# Designing a minibinder for a Paenibacillus SMI1/KNR4 family protein

How does a binder grip a surface made mostly of loops, where aromatic rings lie among acidic side chains and exposed backbone? This site on a Paenibacillus SMI1/KNR4 family protein poses that problem: covering the rings also strips water from polar neighbors, which then need new partners.

Target sequence: MYHSLQARLEQYPYSHTQNAASPEWIAEAEQELGYRLPDSYVWWLTHYGSLFFNRQDGVYSLAPPDFREDAIDDLLYNHRLDAEADWIPDGRLYIYRPDEDEGYYWDVSAPVHEPGIAVEYPIMRVDMLDGSEDVYARSFAEFVEQMLTVRGY

Starting 88-residue minibinder: GEKGYSTIIYAIKNGDGYVMFLIYLKGDKEEVEEAEEELEELAEELQDEVEEMEDPEEAQELLQEKFKEVLDSLDDVEYVIRPFKVKN

Predicted complex (target, then binder):
């Protein structure tokens, strides 16, 4: 249970529970990906589903299935585009692109698997101008907490 | 006719913050383009009223209702509106 993160998201205005994804949407996404989505992301999808840290782009979510083919904020829509791009290495699942200068993705080739630990992947930040990368967070929950902290929440 | 798609993000000032929406459109290409133009005109028409509203939830409801009215008036456009709002 993500009580601390939930308390912070309840105070944050750019998140909205009306946009929560259904379990069926999540199952369809995992079937297409061929692996599980991180447990903290699934929690967030089912409780909120929408999260913006700027006025232009949000964290990728699951759009209603009828609109996914061209929904620019949809996780799978963006993954399909990324998978077609020759310059994007395998093993990346992008989750947030605040602008053309940086991107955030899960390194799905390096899952955290400890007995009794939920599925999580490290989140990498890439500078799109020079290609440098660093580990930004160890989970989606940590990624969100750090982004909220910077913004005073 | 040719199929059209659009994903629109609006950030409309309300007090010291913004009321935000993500709107998906699909349908006939010309109707989707008309919808985009009508939604932008509507947002511009309402922006001063929305900016002056004290309650961001009321501002969000007003805009969502008005967006829906415009989009429901078009025959060949399907849509989803995903609202966000700004803390005052």
């Amino acid at each position: 249970m993500y009580h601390s993160l939930q308390a912070r998201l309840e105070q944050y205005p750019y998140s909205h529970t009306q946009n929560a994804a259904s379990p069926e949407w999540i199952a369809e996404a995992e079937q297409e990906l061929g692996y599980r989505l991180p447990d903290s992301y699934v929690w967030w999808l089912t409780h909120y589903g929408s999260l913006f840290f700027n006025r232009q782009d949000g964290v990728y979510s699951l759009a209603p299935p009828d609109f996914r083919e061209d929904a620019i904020d949809d996780l799978l829509y963006n993954h399909r585009l990324d998978a077609e791009a020759d310059w994007i290495p395998d093993g990346r699942l992008y989750i947030y692109r605040p602008d053309e200068d940086e991107g955030y993705y899960w390194d799905v080739s390096a899952p955290v698997h400890e007995p009794g630990i939920a599925v999580e992947y490290p989140i990498m930040r890439v500078d799109m101008l020079d290609g440098s990368e660093d580990v930004y967070a160890r989970s989606f929950a940590e990624f969100v907490e750090q982004m909220l902290t910077v913004r005073g929440y | 006719g040719e199929k059209g798609y659009s994903t629109i993000i609006y950030a409309i000032k309300n007090g010291d913050g913004y009321v935000m929406f993500l709107i998906y459109l699909k349908g006939d290409k010309e109707e989707v383009e008309e919808a985009e133009e009508e939604l932008e005109e509507l947002a511009e028409e309402l922006q001063d009223e929305v900016e002056e509203m004290e309650d961001p939830e009321e501002a969000q409801e007003l805009l969502q209702e008005k967006f829906k009215e415009v989009l429901d008036s078009l025959d060949d456009v399907e849509y989803v509106i995903r609202p966000f709002k700004v803390k005052n």

The binder initially lays its three strands across the site, with Met20 and the loop residue Phe84 against target Tyr14 and Phe52, and Tyr24 against target Phe67 and Asp73. All structures and binding effects here come from computation, not experiment.

Each design is compared with the parent sequence, the best so far, which is retained unless beaten. Residues belong to the binder unless marked as the target's.

## Design 1

Problem: What happens when the loop residue Lys87 changes to Arg?

Solution: Predicted binding is reduced. Lysine rests on target Pro13; arginine keeps that contact and adds hydrogen bonds to the backbone of target Leu9, Glu10 and Tyr12. However, Met20 leaves target Arg55, which may offset these gains.

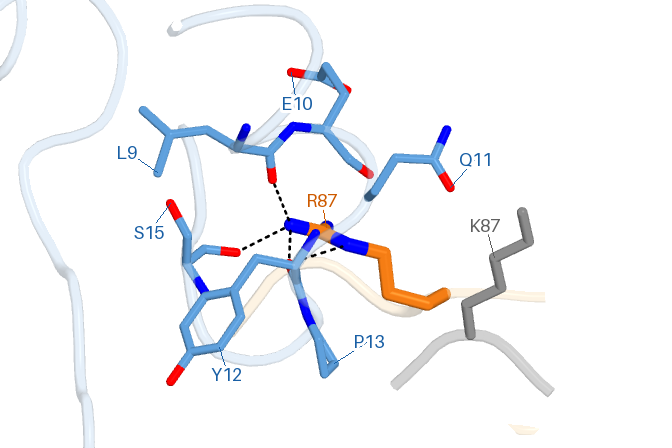
Lys87 to Arg near target Leu9, Glu10, Tyr12 and Pro13, with the overlaid old side chain gray, the new one orange and target residues blue. Only one of the repeated predictions is pictured each time, with dashes for its possible hydrogen bonds; the description keeps to bonds found in a majority of the models.

## Design 2

Problem: How does changing Arg82 to Asn, on strand 3, affect the complex?

Solution: Predicted binding is improved, and Asn82 carries forward. Arginine hydrogen-bonds to the backbone of target Asn19. Asparagine still bonds to that residue and also lies against target His16, suggesting that a short, neutral amide fits better here. Elsewhere, Lys85 gains a hydrogen bond to target Leu9's backbone.

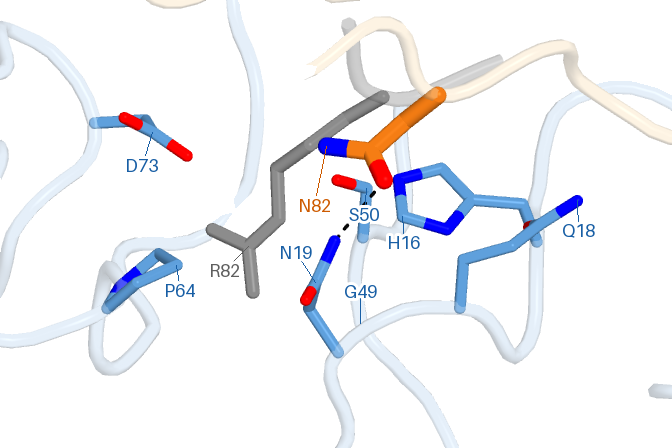
Arg82 to Asn beside target His16, Gln18 and Asn19.

## Design 3

Problem: What follows from Ile9 to Val on strand 1, with Tyr24 to Ser on strand 2?

Solution: Predicted binding is greatly reduced, and the binder cannot be placed reliably. In the parent sequence, Ile9 touches target Phe52, while Tyr24 covers target Ala63, Pro64, Phe67 and Ala71 and hydrogen-bonds to target Asp73. Smaller side chains probably sacrifice this packing, though neither substitution is tested alone.

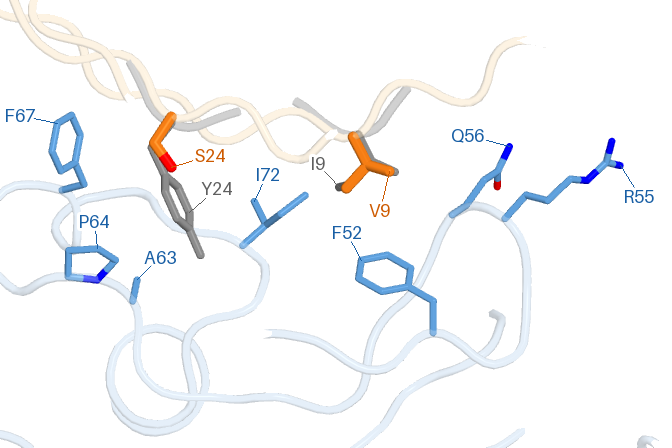
Ile9 to Val and Tyr24 to Ser, overlaid on the earlier pose near target Phe52, Pro64 and Phe67.

## Design 4

Problem: On strand 2, what does Leu22 to Lys do?

Solution: It is predicted to weaken binding. Leucine only grazes target His16, Ser50 and Asp73, whereas lysine hydrogen-bonds to that serine and forms a salt bridge with the aspartate. Dehydrating the charge may cost more than these bonds repay, and Tyr5 and Lys85 also lose contacts.

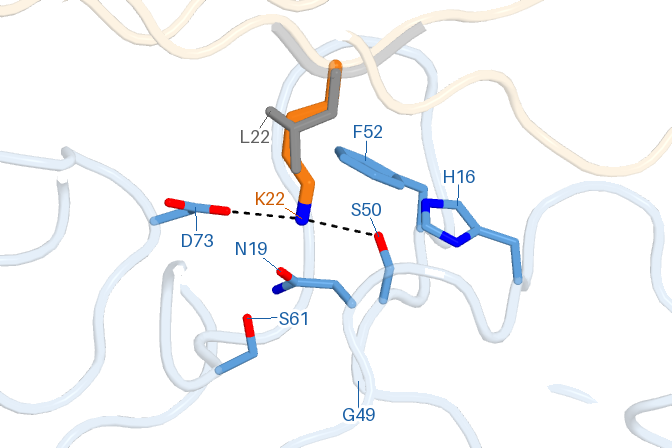
Leu22 to Lys among target His16, Ser50 and Asp73.

## Design 5

Problem: How does Tyr5 to Leu on strand 1 fare alongside Glu78 to Lys on strand 3?

Solution: The pair reduces predicted binding. Position 5 trades target Glu69 for target Phe67 while keeping target Asp70. Glu78 merely brushes target Phe67; Lys78 forms a salt bridge with target Asp66. Lost packing, by Lys26 against that aspartate and Met20 against target Phe52, may outweigh the bridge.

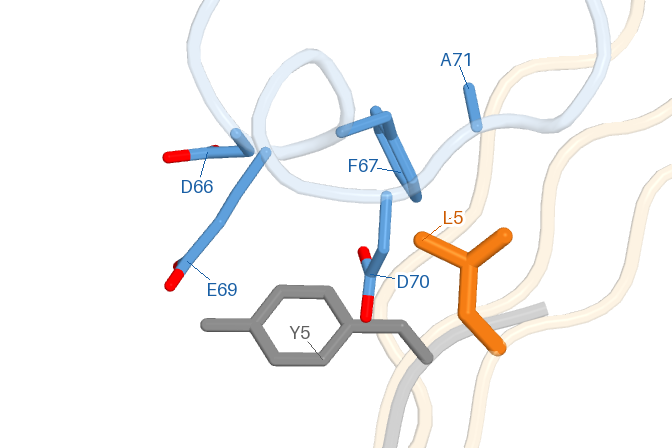
Tyr5 to Leu near target Phe67, Glu69 and Asp70.

## Design 6

Problem: What results from Leu22 to Ile on strand 2, plus Lys85 to Arg in the loop?

Solution: Together they are predicted to strengthen binding, and both enter the parent sequence. Isoleucine settles against target Asp73, which leucine hardly reaches. Arg85 keeps lysine's hydrogen bonds to the backbone of target Glu10, Tyr12 and Ser15, loses the one to target Leu9, and adds packing against target Glu10 and a main-chain bond with target Pro13. Val80 also gains contact with target Pro64. A closer fit at either substituted position could explain the improvement.

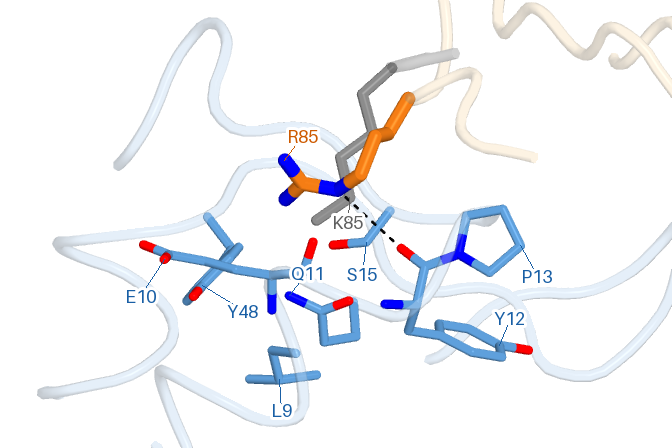
Lys85 to Arg beside target Glu10, Tyr12, Pro13 and Ser15.

## Design 7

Problem: What is the effect of Lys87 to Pro in the loop?

Solution: Predicted binding is reduced. Lysine now only skims target Pro13, and proline makes no lasting contact. So small a difference explains little; proline may restrict the loop unfavorably.

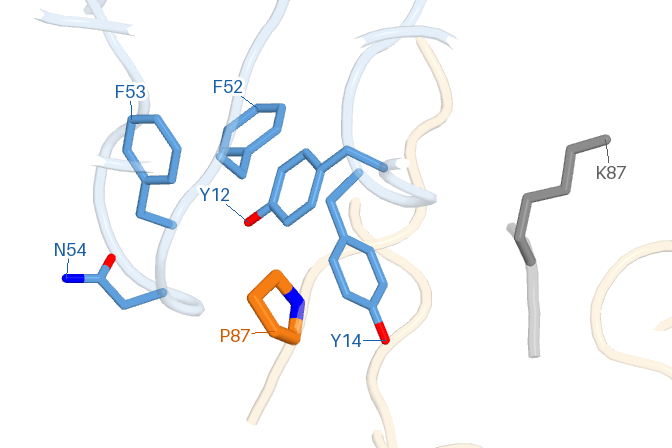
Lys87 to Pro, old binder overlaid, near target Tyr12, Tyr14 and Phe52.

## Design 8

Problem: What if the loop takes both Val86 to Thr and Lys87 to Pro?

Solution: Predicted binding falls sharply. Neither residue at 86 holds the target, and position 87's faint contact shifts from target Pro13 to target Tyr14. Thr7 and Arg85 lose hydrogen bonds to the backbone of target Ile72 and Ser15, respectively. Since proline alone costs less, threonine probably adds to the damage.

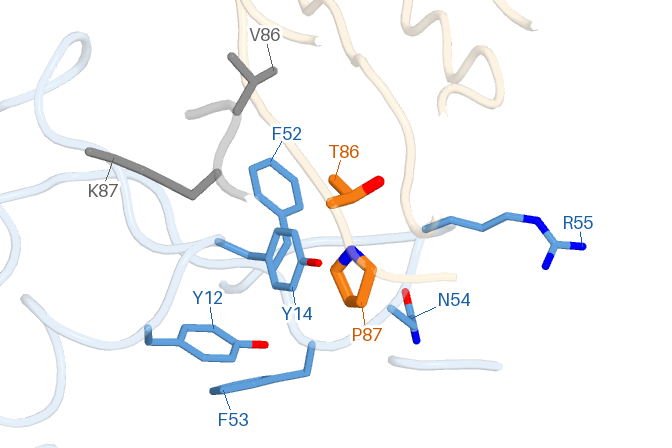
Val86 to Thr and Lys87 to Pro, old binder overlaid, near target Tyr14 and Phe52.

## Design 9

Problem: How do Arg85 to Lys and Val86 to Thr, both in the loop, combine?

Solution: They are predicted to weaken binding greatly. Lysine replaces arginine's backbone bonds with a salt bridge to target Glu10, while position 86 still lacks a steady partner. Ile22 leaves target Asp73, and Asn82 loses its bond to target Asn19. The charge pair seems a poor exchange, although the substitutions' effects cannot be separated.

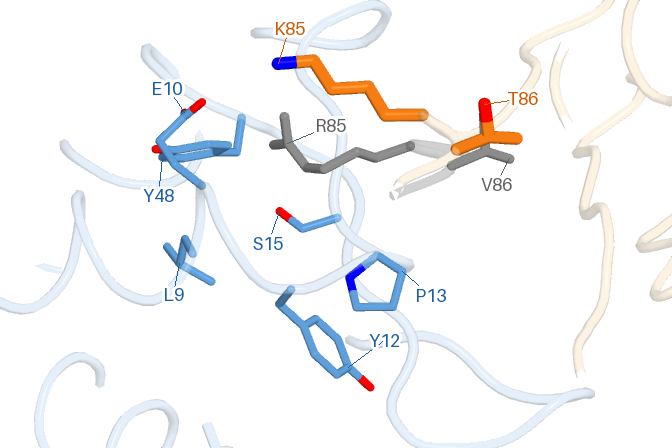
Arg85 to Lys and Val86 to Thr near target Glu10 and Pro13.

## Design 10

Problem: What comes of Ile8 to Leu on strand 1, with Lys87 to Pro in the loop?

Solution: Predicted binding is much reduced. Position 8 has no stable target contact either way, and Pro87 just brushes target Tyr14. Phe84 loses target Ser15, and Arg85 stops packing against target Pro13. The drop exceeds that for proline alone, so leucine may disturb the sheet.

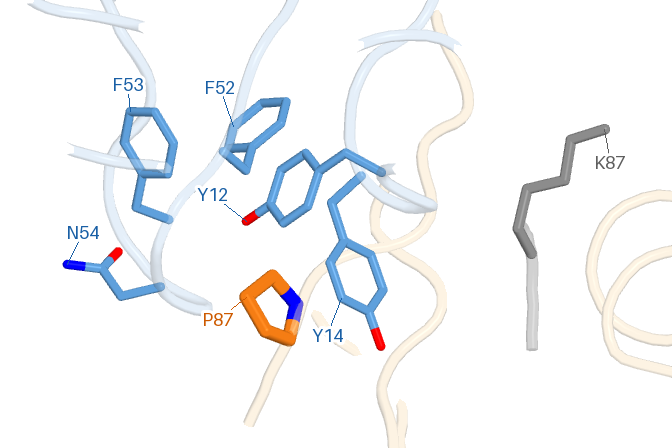
Lys87 to Pro, old binder overlaid, beside target Tyr12 and Tyr14.

## Design 11

Problem: What do the loop substitutions Arg85 to Lys and Lys87 to Pro do together?

Solution: They reduce predicted binding. Arginine's backbone bonds vanish, leaving lysine grazing target His16, while proline finds no steady partner. Asn82 and Phe84 also lose packing, suggesting a loosened loop. Proline alone gives a similar outcome, so lysine's share is uncertain.

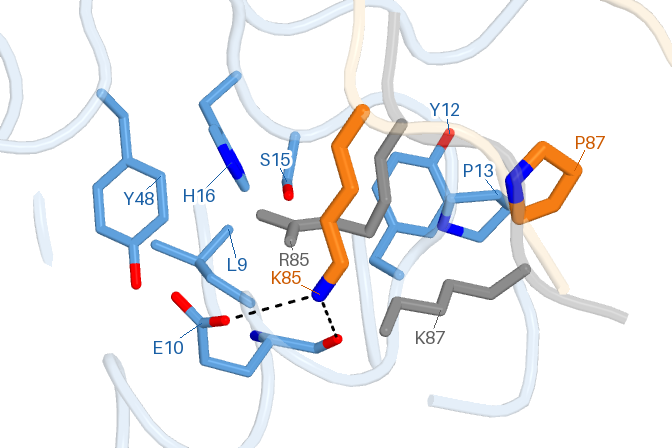
Arg85 to Lys and Lys87 to Pro near target Pro13, Ser15 and His16.

## Design 12

Problem: How does Lys68 to Glu in helix 2 fare with Arg85 to Lys in the loop?

Solution: A large reduction in binding is predicted. Position 68 makes no lasting target contact before or after. Lys85 lacks arginine's bonds and scarcely reaches target Pro13 and His16, while Val80 and Phe84 lose packing. Either substitution could be responsible.

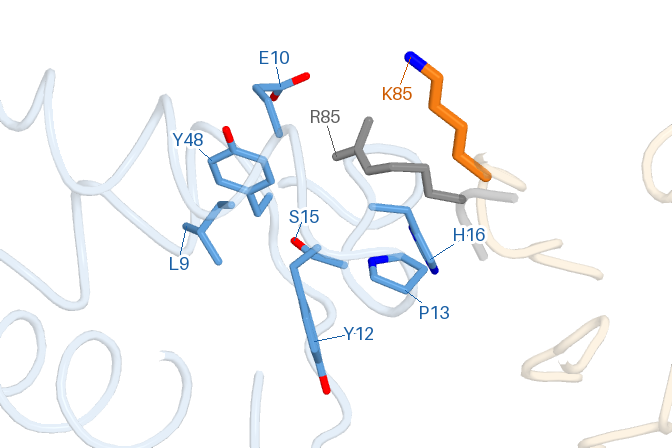
Arg85 to Lys near target Glu10, Pro13 and His16.

## Design 13

Problem: What about Lys26 to Ile on strand 2, with Tyr79 to Met on strand 3?

Solution: Predicted binding drops steeply, and no trustworthy bound arrangement emerges. In the parent sequence, Lys26 hydrogen-bonds to target Asp66's backbone and lies against target Phe67, which Tyr79 only skims. Isoleucine's side chain cannot make that bond, a plausible cause, though methionine may contribute.

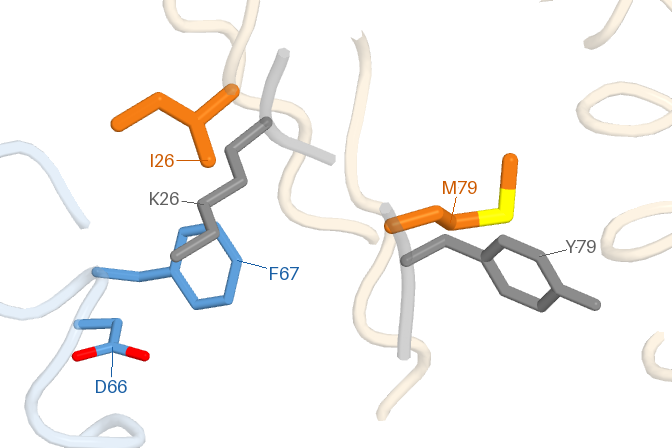
Lys26 to Ile and Tyr79 to Met beside target Asp66 and Phe67.

## Design 14

Problem: What does Lys68 to Glu in helix 2 do alone?

Solution: It greatly reduces predicted binding, so it could account for Design 12. Neither side chain engages the target, yet Ile22 loses target Asp73, and Arg85 loses its bond to target Tyr12 and packing against target Pro13. Added negative charge may be unfavorable opposite an acidic site, or may unsettle the binder's fold.

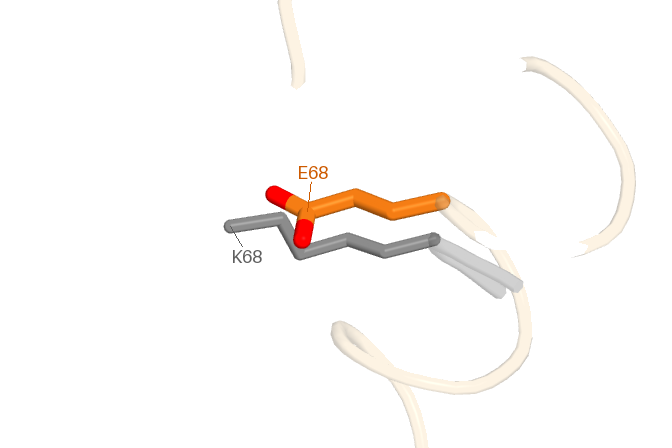
Lys68 to Glu, with no target residue near enough to draw.

## Design 15

Problem: What follows from Thr7 to Tyr on strand 1 and Pro83 to Asn on strand 3?

Solution: Binding is predicted to weaken. Tyrosine exchanges threonine's hydrogen bond to target Ile72's backbone for one to target Asp73. Asn83's backbone bonds to target Gln18, which proline only grazes. Lys26 and Arg85 gain polar contacts, but Met20, Ile22 and Tyr24 lose packing, perhaps because the larger ring crowds the sheet.

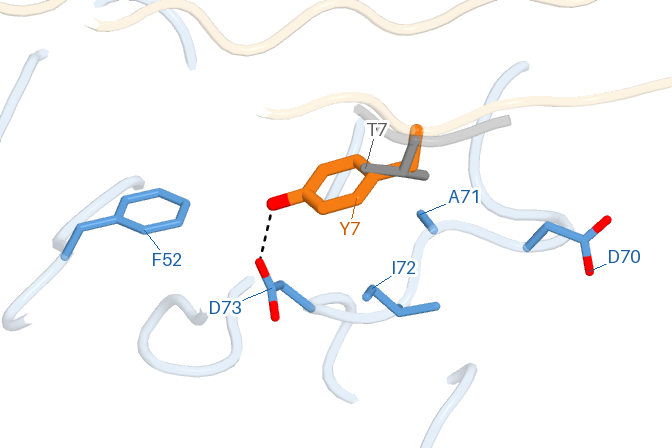
Thr7 to Tyr beside target Ala71, Ile72 and Asp73.

## Design 16

Problem: In helix 2, what is the effect of Gln64 to Phe?

Solution: Predicted binding is greatly reduced. Neither residue steadily touches the target, but Ile22 leaves target Asp73, and Arg85 loses packing against target Glu10 and its bond to target Tyr12. The effect appears indirect, and the contacts do not reveal its cause.

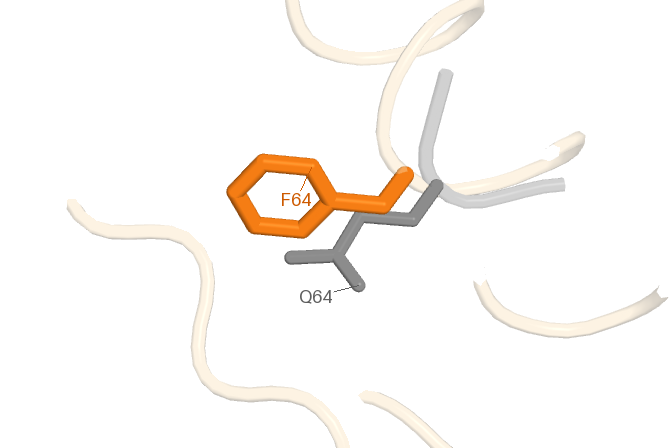
Gln64 to Phe, with no target residue near enough to draw.

## What this target wants

Design 6 is the best overall, with predicted binding greatly improved over the start and a confidently modelled interface. It carries Leu22 to Ile, Arg82 to Asn and Lys85 to Arg.

Final sequence: GEKGYSTIIYAIKNGDGYVMFIIYLKGDKEEVEEAEEELEELAEELQDEVEEMEDPEEAQELLQEKFKEVLDSLDDVEYVINPFRVKN

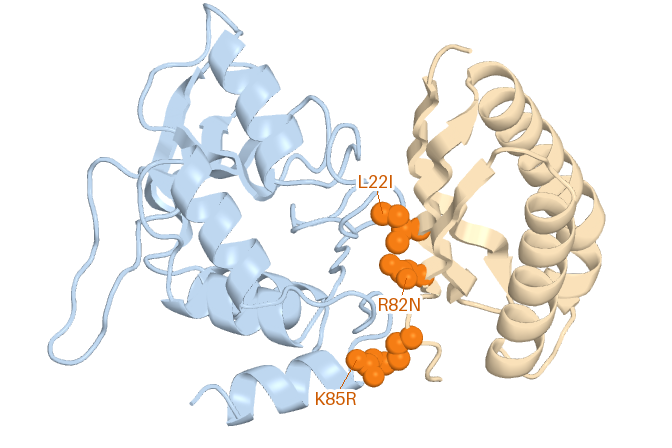
The final complex, with the target pale blue, the binder pale orange and the substituted side chains as orange spheres.

The predictions favor nonpolar cover for the target's rings: Ile9, Met20 and Phe84 around target Phe52, and Tyr24 and Val80 over target Pro64 and Phe67. Beside target Asp73, they favor Tyr24's hydroxyl and a branched, uncharged residue at 22. Around this core, they favor a short amide at 82 and hydrogen bonds to the target's backbone from Thr7, Lys26 and Arg85. Several of these preferences rest on paired substitutions or contacts alone.

The predictions disfavor lysine at 22, arginine or proline at 87, shrinking 9 and 24 together, and Phe64 or Glu68 away from the interface. They also disfavor gaining a salt bridge at the expense of existing packing and backbone bonds.